The target is a CdiI immunity protein domain-containing protein from Streptomyces carminius: MSSWEVEVKFPRIKGFSWWVESDEYETLEEGLRAGMESEHPGGCRQELPLLAAEVQEALLLFPDPTELESSLRPVVPWASVSILRQILQLVNRHASEQH

The starting binder is an antibody Fv: VH: EVQLVQSGAEVKKPGASVKVSCKASGYIKDLGEIYWVRQAPGQGLEWIGEIDTFDLYTNFNEKFKSRATLTVDTSTSTAYLELSSLRSEDTAVYYCARFILKYYWGQGTLVTVSS VL: DIQMTQSPSSLSASVGDRVTITCKASQNIYSVLAWFQQKPGKAPKGLIRSADKLLSGVPSRFSGSGSGTDFTLTISSLQPEDFATYYCQQYLQAPYTFGQGTKVEIK

The two are predicted to dock like this:
Amino acid sequence: MSSWEVEVKFPRIKGFSWWVESDEYETLEEGLRAGMESEHPGGCRQELPLLAAEVQEALLLFPDPTELESSLRPVVPWASVSILRQILQLVNRHASEQH
Amino acid sequence: EVQLVQSGAEVKKPGASVKVSCKASGYIKDLGEIYWVRQAPGQGLEWIGEIDTFDLYTNFNEKFKSRATLTVDTSTSTAYLELSSLRSEDTAVYYCARFILKYYWGQGTLVTVSS
Amino acid sequence: DIQMTQSPSSLSASVGDRVTITCKASQNIYSVLAWFQQKPGKAPKGLIRSADKLLSGVPSRFSGSGSGTDFTLTISSLQPEDFATYYCQQYLQAPYTFGQGTKVEIK
């Protein structure tokens, strides 16, 4: 997959780079919460499902971790199966905390 | 702030194994991946492998794959590198590190392999 | 494996000098490159990620540039604490290889 195709298919994963690469945060949870609060003044319900859908698609397209890294890192330098799965778990946890 | 604190120096004979620990001050599953890097005396840095602290997936430099084992104990927030069938050329300082979000290195563990 | 070659292997410079270190990848790594500083007896310290993004706490006299296969670390005005060995590392694909290092010495 070309770098252009990655940018088109995964714009929300690419956008998450702002929090991961800023090195302002100690954990992905801190970065996710900061991003959600700054981009969703009224709530996070609409954007998180779209981010989760992109992450799920990326994991399905690149089941081999080495291939996922080499395919995504030209646009998403921090990409790994581990980090993408952690984002999914954090998104799911955040959705359940609405109660 | 995250700290990575490694175990002390080791002296080993050829053919033995060594297990180096890397204790994280926070919850280790929040760190993402832990990298292991070594540096022989007077030499450069060499990537050994990585362990994903979340799902425990490992990836190795092929040079070490048959002799290296990476593990994580979440109850103690500690990552481990075990290297077996040691040779004199395995004499090096071994580092654990994290290269996502803020970058952290352990202080290093000298492993000396001599007959 | 992707080979990383640094130039020069060593250099001598005076305080206040502009220092340039280059790193070449054996294949396109886009901008997936980090720079590290290491002083004797110490663990390395991160300087730059993604070829040109300065890490927190790193003085602004450090800068990185390049993409593809050719990368540069620049120290705009060398300070006494900058005498160290510098390493580049690609992290596009495993094994995540380092350059052989560039030692910056006092002239």

The site has two parts. One runs from Trp19 to Leu28 and includes an acidic loop. The other spans Glu69 to Gln89, with two helical stretches and the loop between them. H: and L: mark the antibody's heavy and light chains, each numbered sequentially, and unprefixed residues belong to the target.

All structures and binding effects here are computed, with no experimental measurement behind them. Each variant is compared with the reference, the best design up to that point.

## H:101 and H:104

What happens when CDR-H3 takes H:Leu101Trp and H:Tyr104Phe? The result is a predicted loss. Tryptophan lies against the same residues as leucine: Val20, Tyr25, Thr27 and Leu28. Phenylalanine lacks a hydroxyl and gives up the hydrogen bond to Glu26. Either the extra bulk or the missing bond could be responsible.

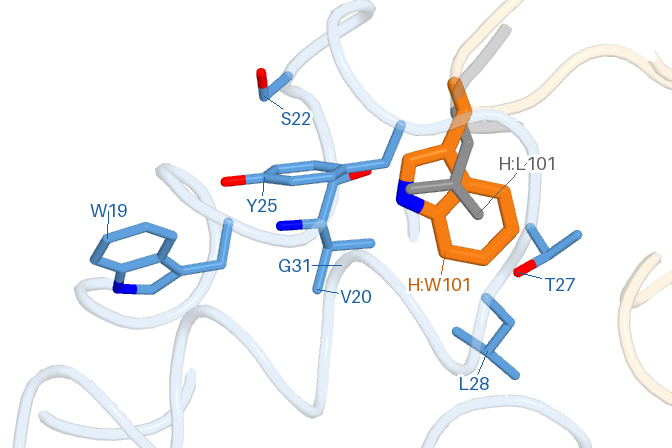
H:Leu101Trp near Val20, Tyr25, Thr27 and Leu28, with the old side chain gray, the new one orange and the target's residues blue. The close-ups each come from a single predicted structure, whose polar contacts are dashed; the text follows the consensus of the predictions, so the two can differ.

## H:54

How does H:Phe54Gln fare in CDR-H2? Predicted binding is essentially unchanged. The ring rests on Arg85, Gln86 and Gln89, whereas glutamine only grazes Ser82, Gln86 and Gln89. This polar helix face seems not to need an aromatic partner.

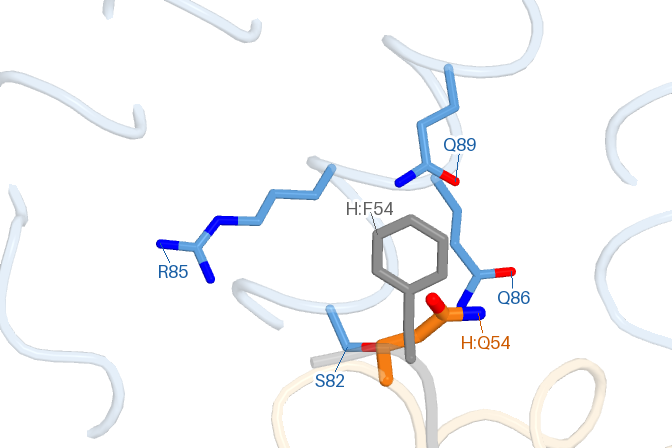
H:Phe54Gln beside Ser82, Arg85, Gln86 and Gln89.

## H:50

What does H:Glu50Asn do in the same loop? It brings a predicted gain and becomes the reference. The glutamate sits close to Glu69, while neutral asparagine makes no lasting contact, so relief of repulsion is the likely reason. H:Glu33 also leaves Glu69 for Ser82 and Ile83, and the H:Gly32 backbone bonds to Gln86, although H:Asp52 loses a bond to Ser82.

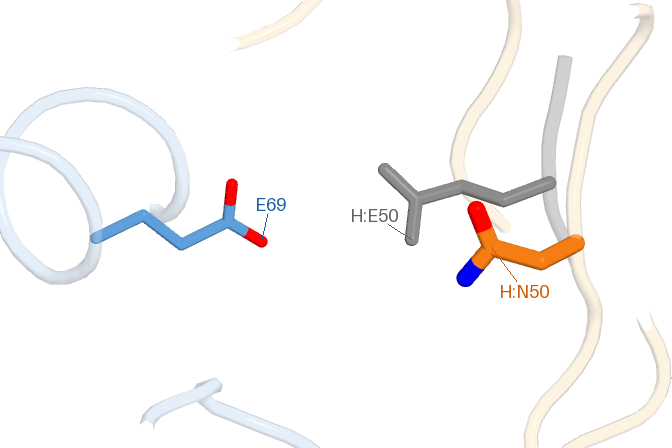
H:Glu50Asn with Glu69.

## L:30

Does L:Tyr30Trp matter in CDR-L1? The prediction hardly moves. Both rings lie against Pro74, and the larger one finds no new partner.

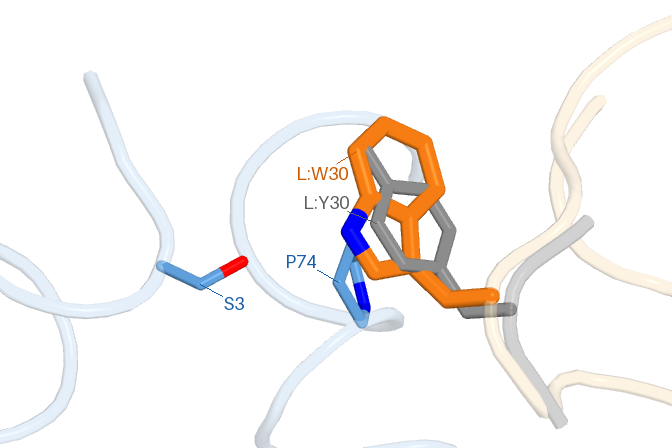
L:Tyr30Trp near Pro74 and Ser3.

## L:91

What about L:Tyr91Lys in CDR-L3? This swap gives a predicted loss. The backbone bond to Arg73 survives, but packing on Pro77 disappears, as does that of H:Glu33 on Ile83. A flexible, charged chain is probably a poor substitute for tyrosine against proline.

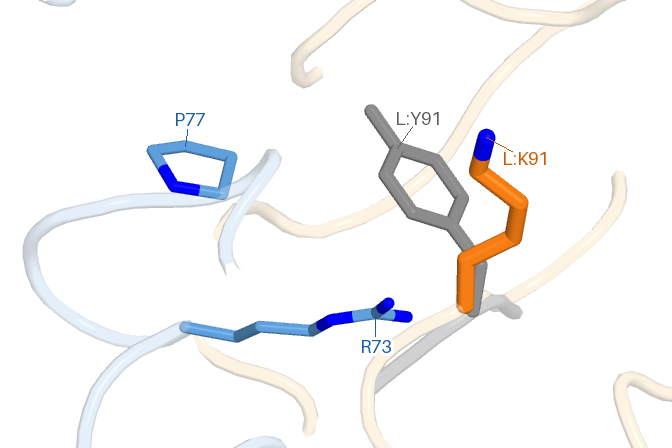
L:Tyr91Lys with Arg73 and Pro77.

## H:102 and L:92

How do H:Lys102Asn and L:Leu92Glu work together? The predicted loss is large, and the complex cannot be modelled with confidence. In the reference, the lysine lies along Asp23, Glu24 and Glu26, forming a salt bridge with the last, while the leucine touches Ser70 and Pro74. Making the binder more negative against an acidic site is a plausible cause, though the swaps cannot be separated.

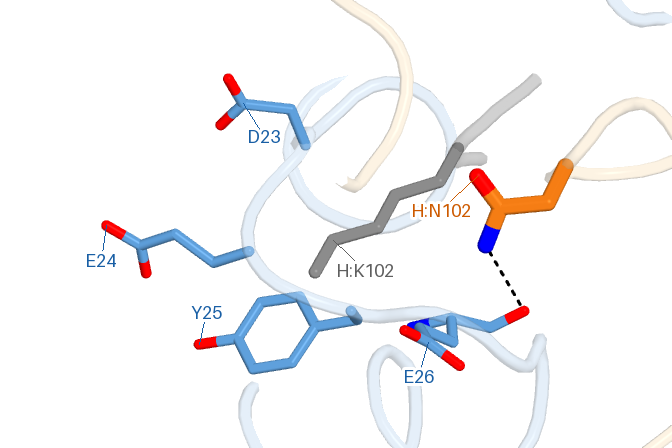
H:Lys102Asn beside Asp23, Glu24, Tyr25 and Glu26.

## H:104 and L:96

What follows from H:Tyr104Ser with L:Tyr96Trp? The pair produces a predicted loss. Each tyrosine hydrogen-bonds to a glutamate, H:Tyr104 to Glu26 and L:Tyr96 to Glu69. Serine makes no stable contact, and tryptophan merely brushes Glu69 and Arg73. H:Glu33 also drifts back toward Glu69. Tyrosine's combination of reach and hydroxyl may matter at either position.

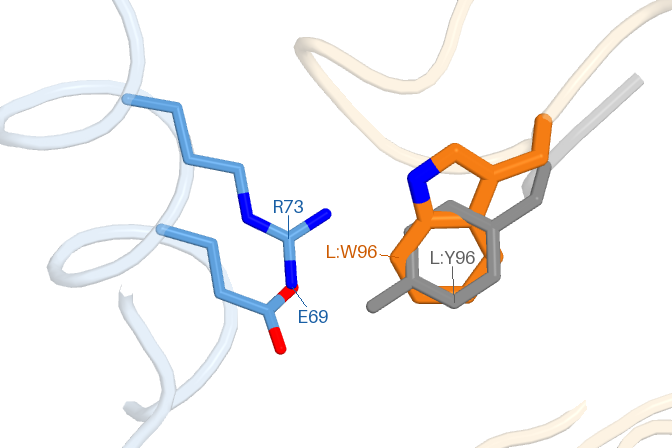
L:Tyr96Trp near Glu69 and Arg73.

## L:50 and L:92

Where do L:Ser50Asp and L:Leu92Ala lead? They leave predicted binding about level. Aspartate replaces a hydrogen bond to Glu21 with a like-charge approach, but it touches Pro77, as L:Val32 now does. Alanine gives up most of leucine's contact with Ser70 and Pro74. The effects may offset one another, or each may be small.

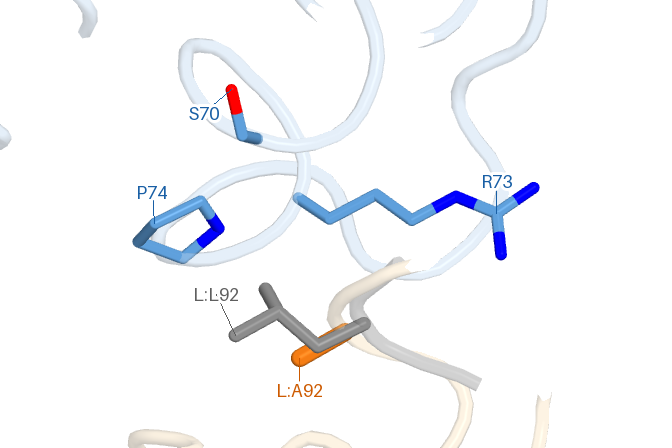
L:Leu92Ala with Ser70, Arg73 and Pro74.

## H:54 and H:55

What if H:Phe54Gln comes with H:Asp55Ser? A predicted gain makes this variant the reference. Glutamine keeps contact with Gln86 but not Gln89, and serine drops the aspartate's salt bridge to Arg85. Meanwhile H:Asp52 regains its bond to Ser82, and H:Tyr104 settles against Glu26. The glutamine swap alone changed little in the starting design, which hints at a role for serine without proving one. Even a salt bridge can be expendable.

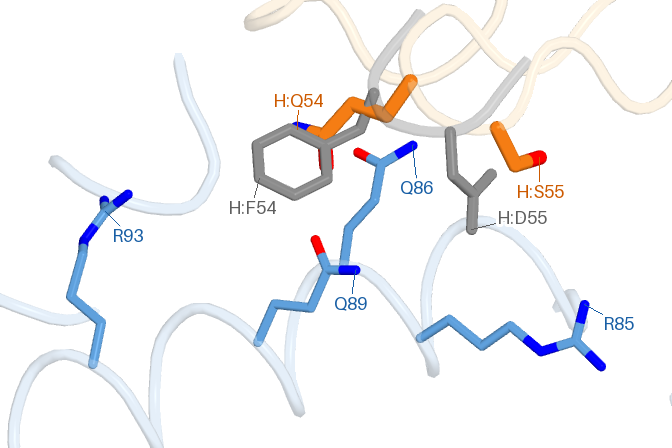
H:Phe54Gln and H:Asp55Ser near Arg85, Gln86 and Gln89.

## H:32

How does CDR-H1 respond to H:Gly32Lys? The model predicts a large loss. Glycine bonds to Gln86 through its backbone, and lysine also bonds to Gln86 while reaching Leu28 and Ile83. However, H:Leu101 loses its backbone bond to Val20, and H:Tyr104 its packing on Glu26. A charge beside these hydrophobic residues may cost more than the added contact repays.

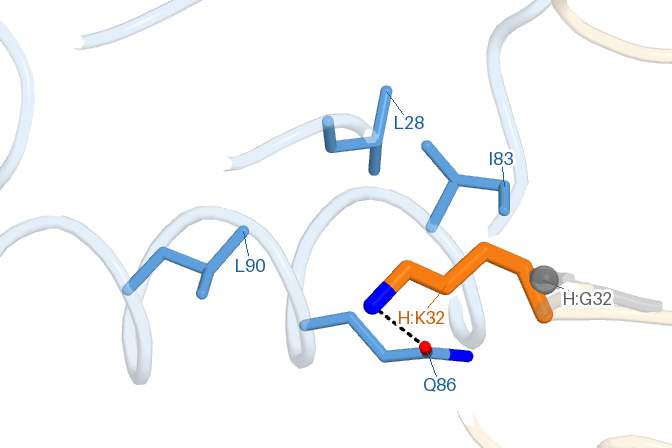
H:Gly32Lys among Leu28, Ile83, Gln86 and Leu90.

## H:54 and H:101

What comes of H:Gln54Phe with H:Leu101Phe? Together they give a predicted loss. The restored ring at H:54 adds contact with Gln89, and H:Phe101 adds Tyr25 but lacks leucine's backbone bond to Val20. The bonds from H:Gly32 and H:Asp52 to Gln86 vanish too. Both variants with a ring at H:101 fare worse, though each carries a second swap.

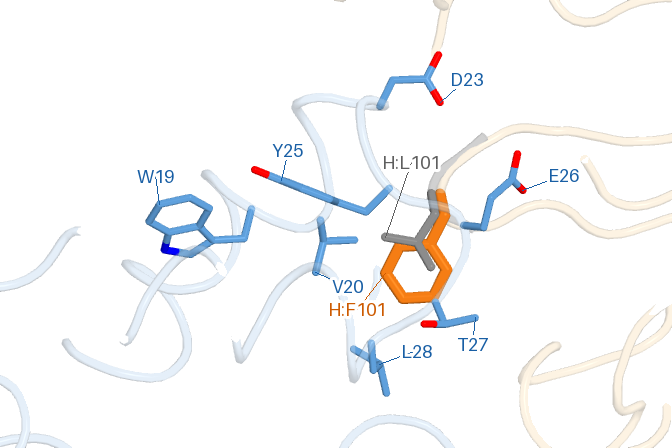
H:Leu101Phe near Val20, Tyr25, Thr27 and Leu28.

## L:55

Does L:Leu55Val make a difference in CDR-L2? There is no clear predicted change. Either side chain only skims Asp23, so shortening it probably gives up little.

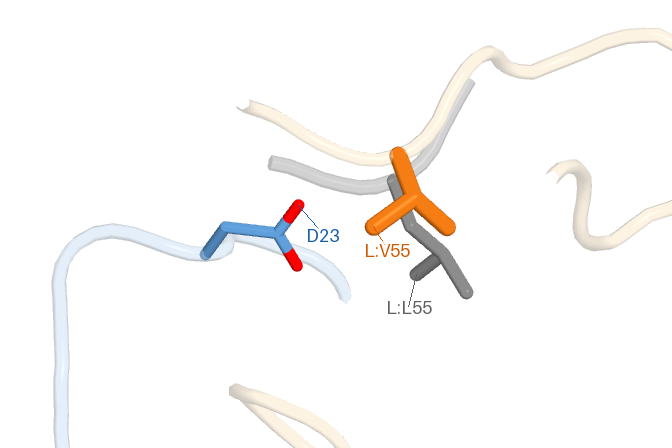
L:Leu55Val beside Asp23.

## L:49 and L:91

How do the framework swap L:Arg49Tyr and the CDR-L3 swap L:Tyr91Phe turn out? A large predicted loss follows. Arginine forms a salt bridge with Asp23 and bonds to the Glu21 backbone, whereas tyrosine only rests against Glu21. L:Phe91 keeps the backbone bond to Arg73 but loses Pro77 despite retaining a ring. Bonds to Gln86 also break. The missing positive charge is a reasonable suspect, but either swap may contribute.

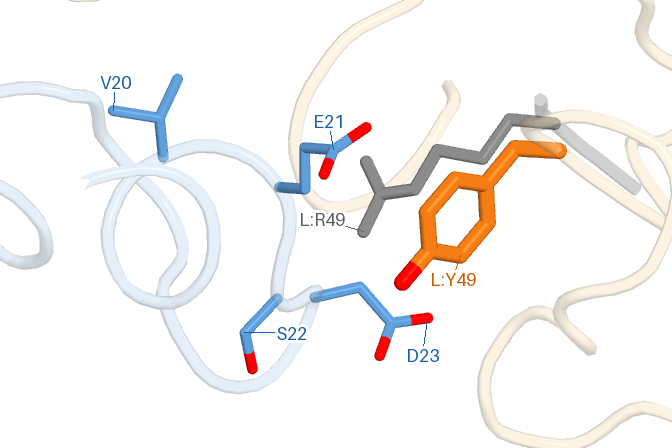
L:Arg49Tyr with Val20, Glu21, Ser22 and Asp23.

## H:32 and L:56

What is the effect of H:Gly32Arg plus L:Ser56Arg? It is a large predicted loss. H:Arg32 bonds to the Ser82 backbone in place of glycine's link to Gln86, and H:Asp52 and H:Gln54 lose Gln86 as well. L:Arg56 bonds to the Asp23 backbone, losing serine's packing and forming no salt bridge. As with lysine, a long, charged residue at H:32 may disturb its neighbors.

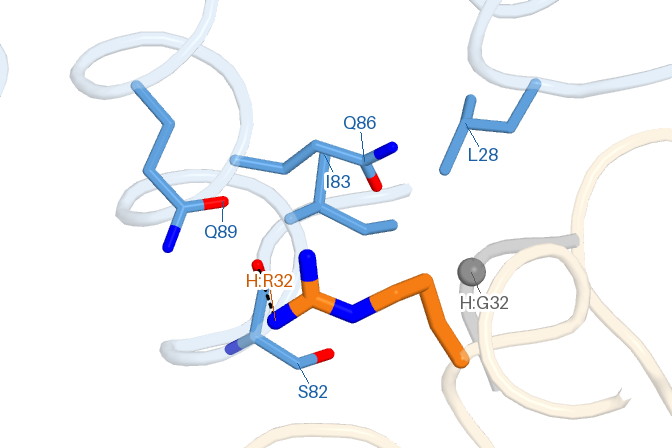
H:Gly32Arg near Leu28, Ser82, Ile83 and Gln86.

## H:54 and L:96

What do H:Gln54Arg and L:Tyr96Leu bring? Here the predicted loss is large. Arginine stays against Gln86 and adds a hydrogen bond to Gln89, but leucine cannot replace tyrosine's bond to Glu69. H:Arg98 loses its salt bridge to Glu26, and H:Glu33 approaches Glu69. The new bond apparently cannot offset this wider disruption.

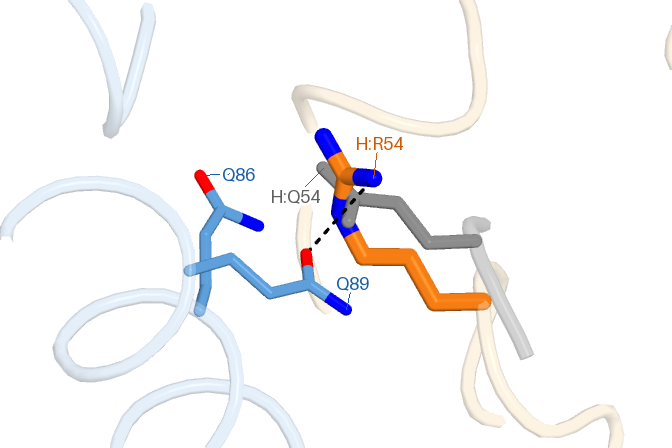
H:Gln54Arg with Gln86 and Gln89.

## H:32 and L:96

How does H:Gly32Asp perform alongside L:Tyr96Trp? The variant shows a large predicted loss. Aspartate bonds to Gln86 in place of the glycine backbone, while tryptophan again fails to bond to Glu69. H:Asp52 loses Gln86, and H:Arg98 loses its hold on Glu26. Charge of either sign may be unwelcome at H:32, although the tryptophan clouds that reading.

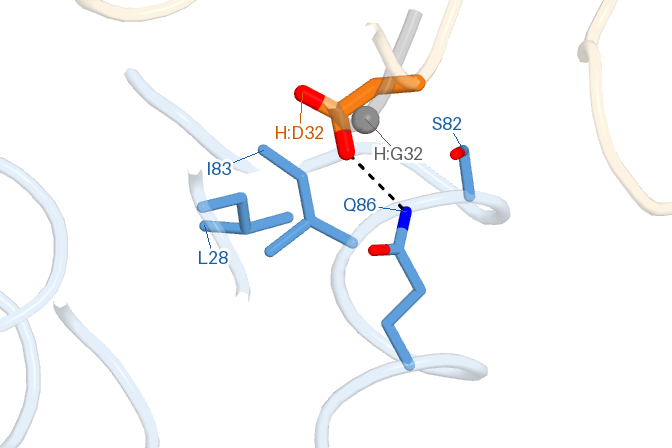
H:Gly32Asp among Leu28, Ser82, Ile83 and Gln86.

## H:32 and H:57

What happens with H:Gly32Thr and H:Tyr57Gly? They yield a predicted gain, and both enter the reference. Threonine preserves the backbone bond to Gln86, and H:Gln54 now bonds there too. Glycine gives up tyrosine's contact with Pro65. H:Leu101 leaves Val20, while L:Arg49 bonds to that residue's backbone and L:Lys53 meets Glu21. A small, uncharged side chain seems to fit at H:32, but neither swap can claim the gain alone.

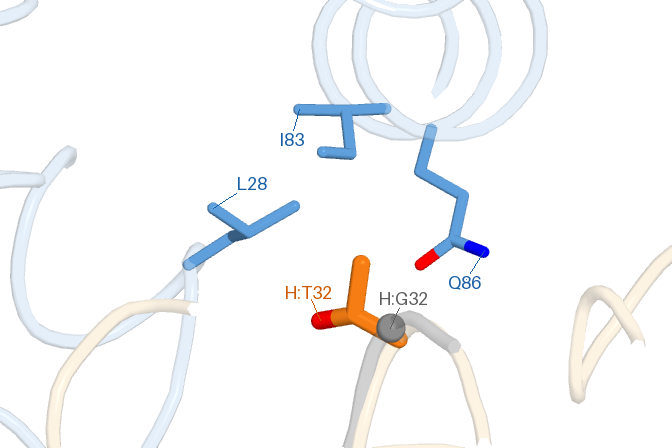
H:Gly32Thr near Leu28, Ile83 and Gln86.

## H:100 and L:55

What results from H:Ile100Leu with L:Leu55Tyr? The outcome is a predicted loss. H:Leu100 keeps Ile83 but trades Val20 for Arg73, and L:Tyr55 has less contact with Asp23 than leucine does. H:Thr32, H:Asp52 and H:Gln54 all lose their bonds to Gln86. Altered branching at H:100 or added bulk at L:55 may shift the fit.

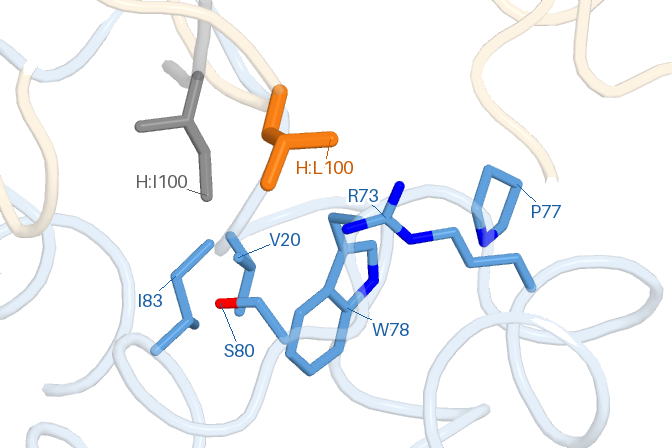
H:Ile100Leu with Val20, Arg73 and Ile83.

## The design and its target

The best design overall carries H:Gly32Thr, H:Glu50Asn, H:Phe54Gln, H:Asp55Ser and H:Tyr57Gly, with the light chain unchanged. It shows a large predicted gain over the start, and its interface is modelled with confidence.

Its sequence is: VH: EVQLVQSGAEVKKPGASVKVSCKASGYIKDLTEIYWVRQAPGQGLEWIGNIDTQSLGTNFNEKFKSRATLTVDTSTSTAYLELSSLRSEDTAVYYCARFILKYYWGQGTLVTVSS VL: DIQMTQSPSSLSASVGDRVTITCKASQNIYSVLAWFQQKPGKAPKGLIRSADKLLSGVPSRFSGSGSGTDFTLTISSLQPEDFATYYCQQYLQAPYTFGQGTKVEIK

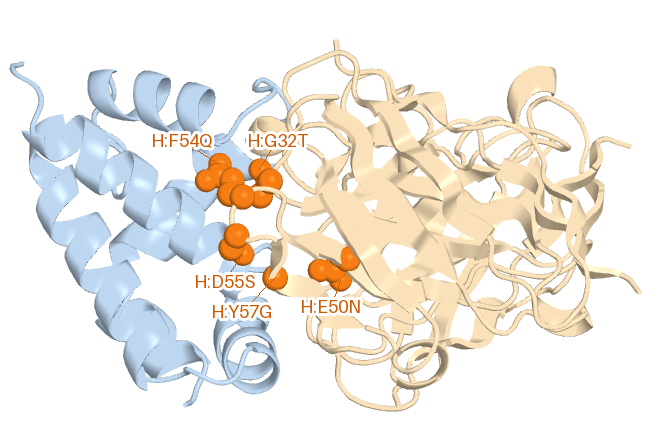
The whole final complex, with the target pale blue, the binder pale orange and side chains that differ from the start as orange spheres.

Along the acidic stretch, the predictions favor positive charges and hydrogen-bond donors: L:Arg49 at Glu21 and Asp23, and H:Arg98, H:Lys102 and H:Tyr104 at Glu26. Near Glu69, they favor a neutral residue at H:50 and the hydroxyl of L:Tyr96.

Hydrophobic contact comes from H:Ile100 on Val20 and Ile83, H:Leu101 on Tyr25, Thr27 and Leu28, and L:Tyr91 on Pro77. Around Gln86, the favored arrangement is a polar network of H:Asp52, H:Gln54 and the backbone of a small, uncharged residue at H:32. L:30 and L:55 each tolerate a conservative swap.

The clearest things to avoid, each tested alone, are glutamate at H:50 and lysine at H:32 or L:91. Paired swaps also caution against other charges at H:32, rings at H:101, and removing the side chains that engage Asp23, Glu26 and Glu69.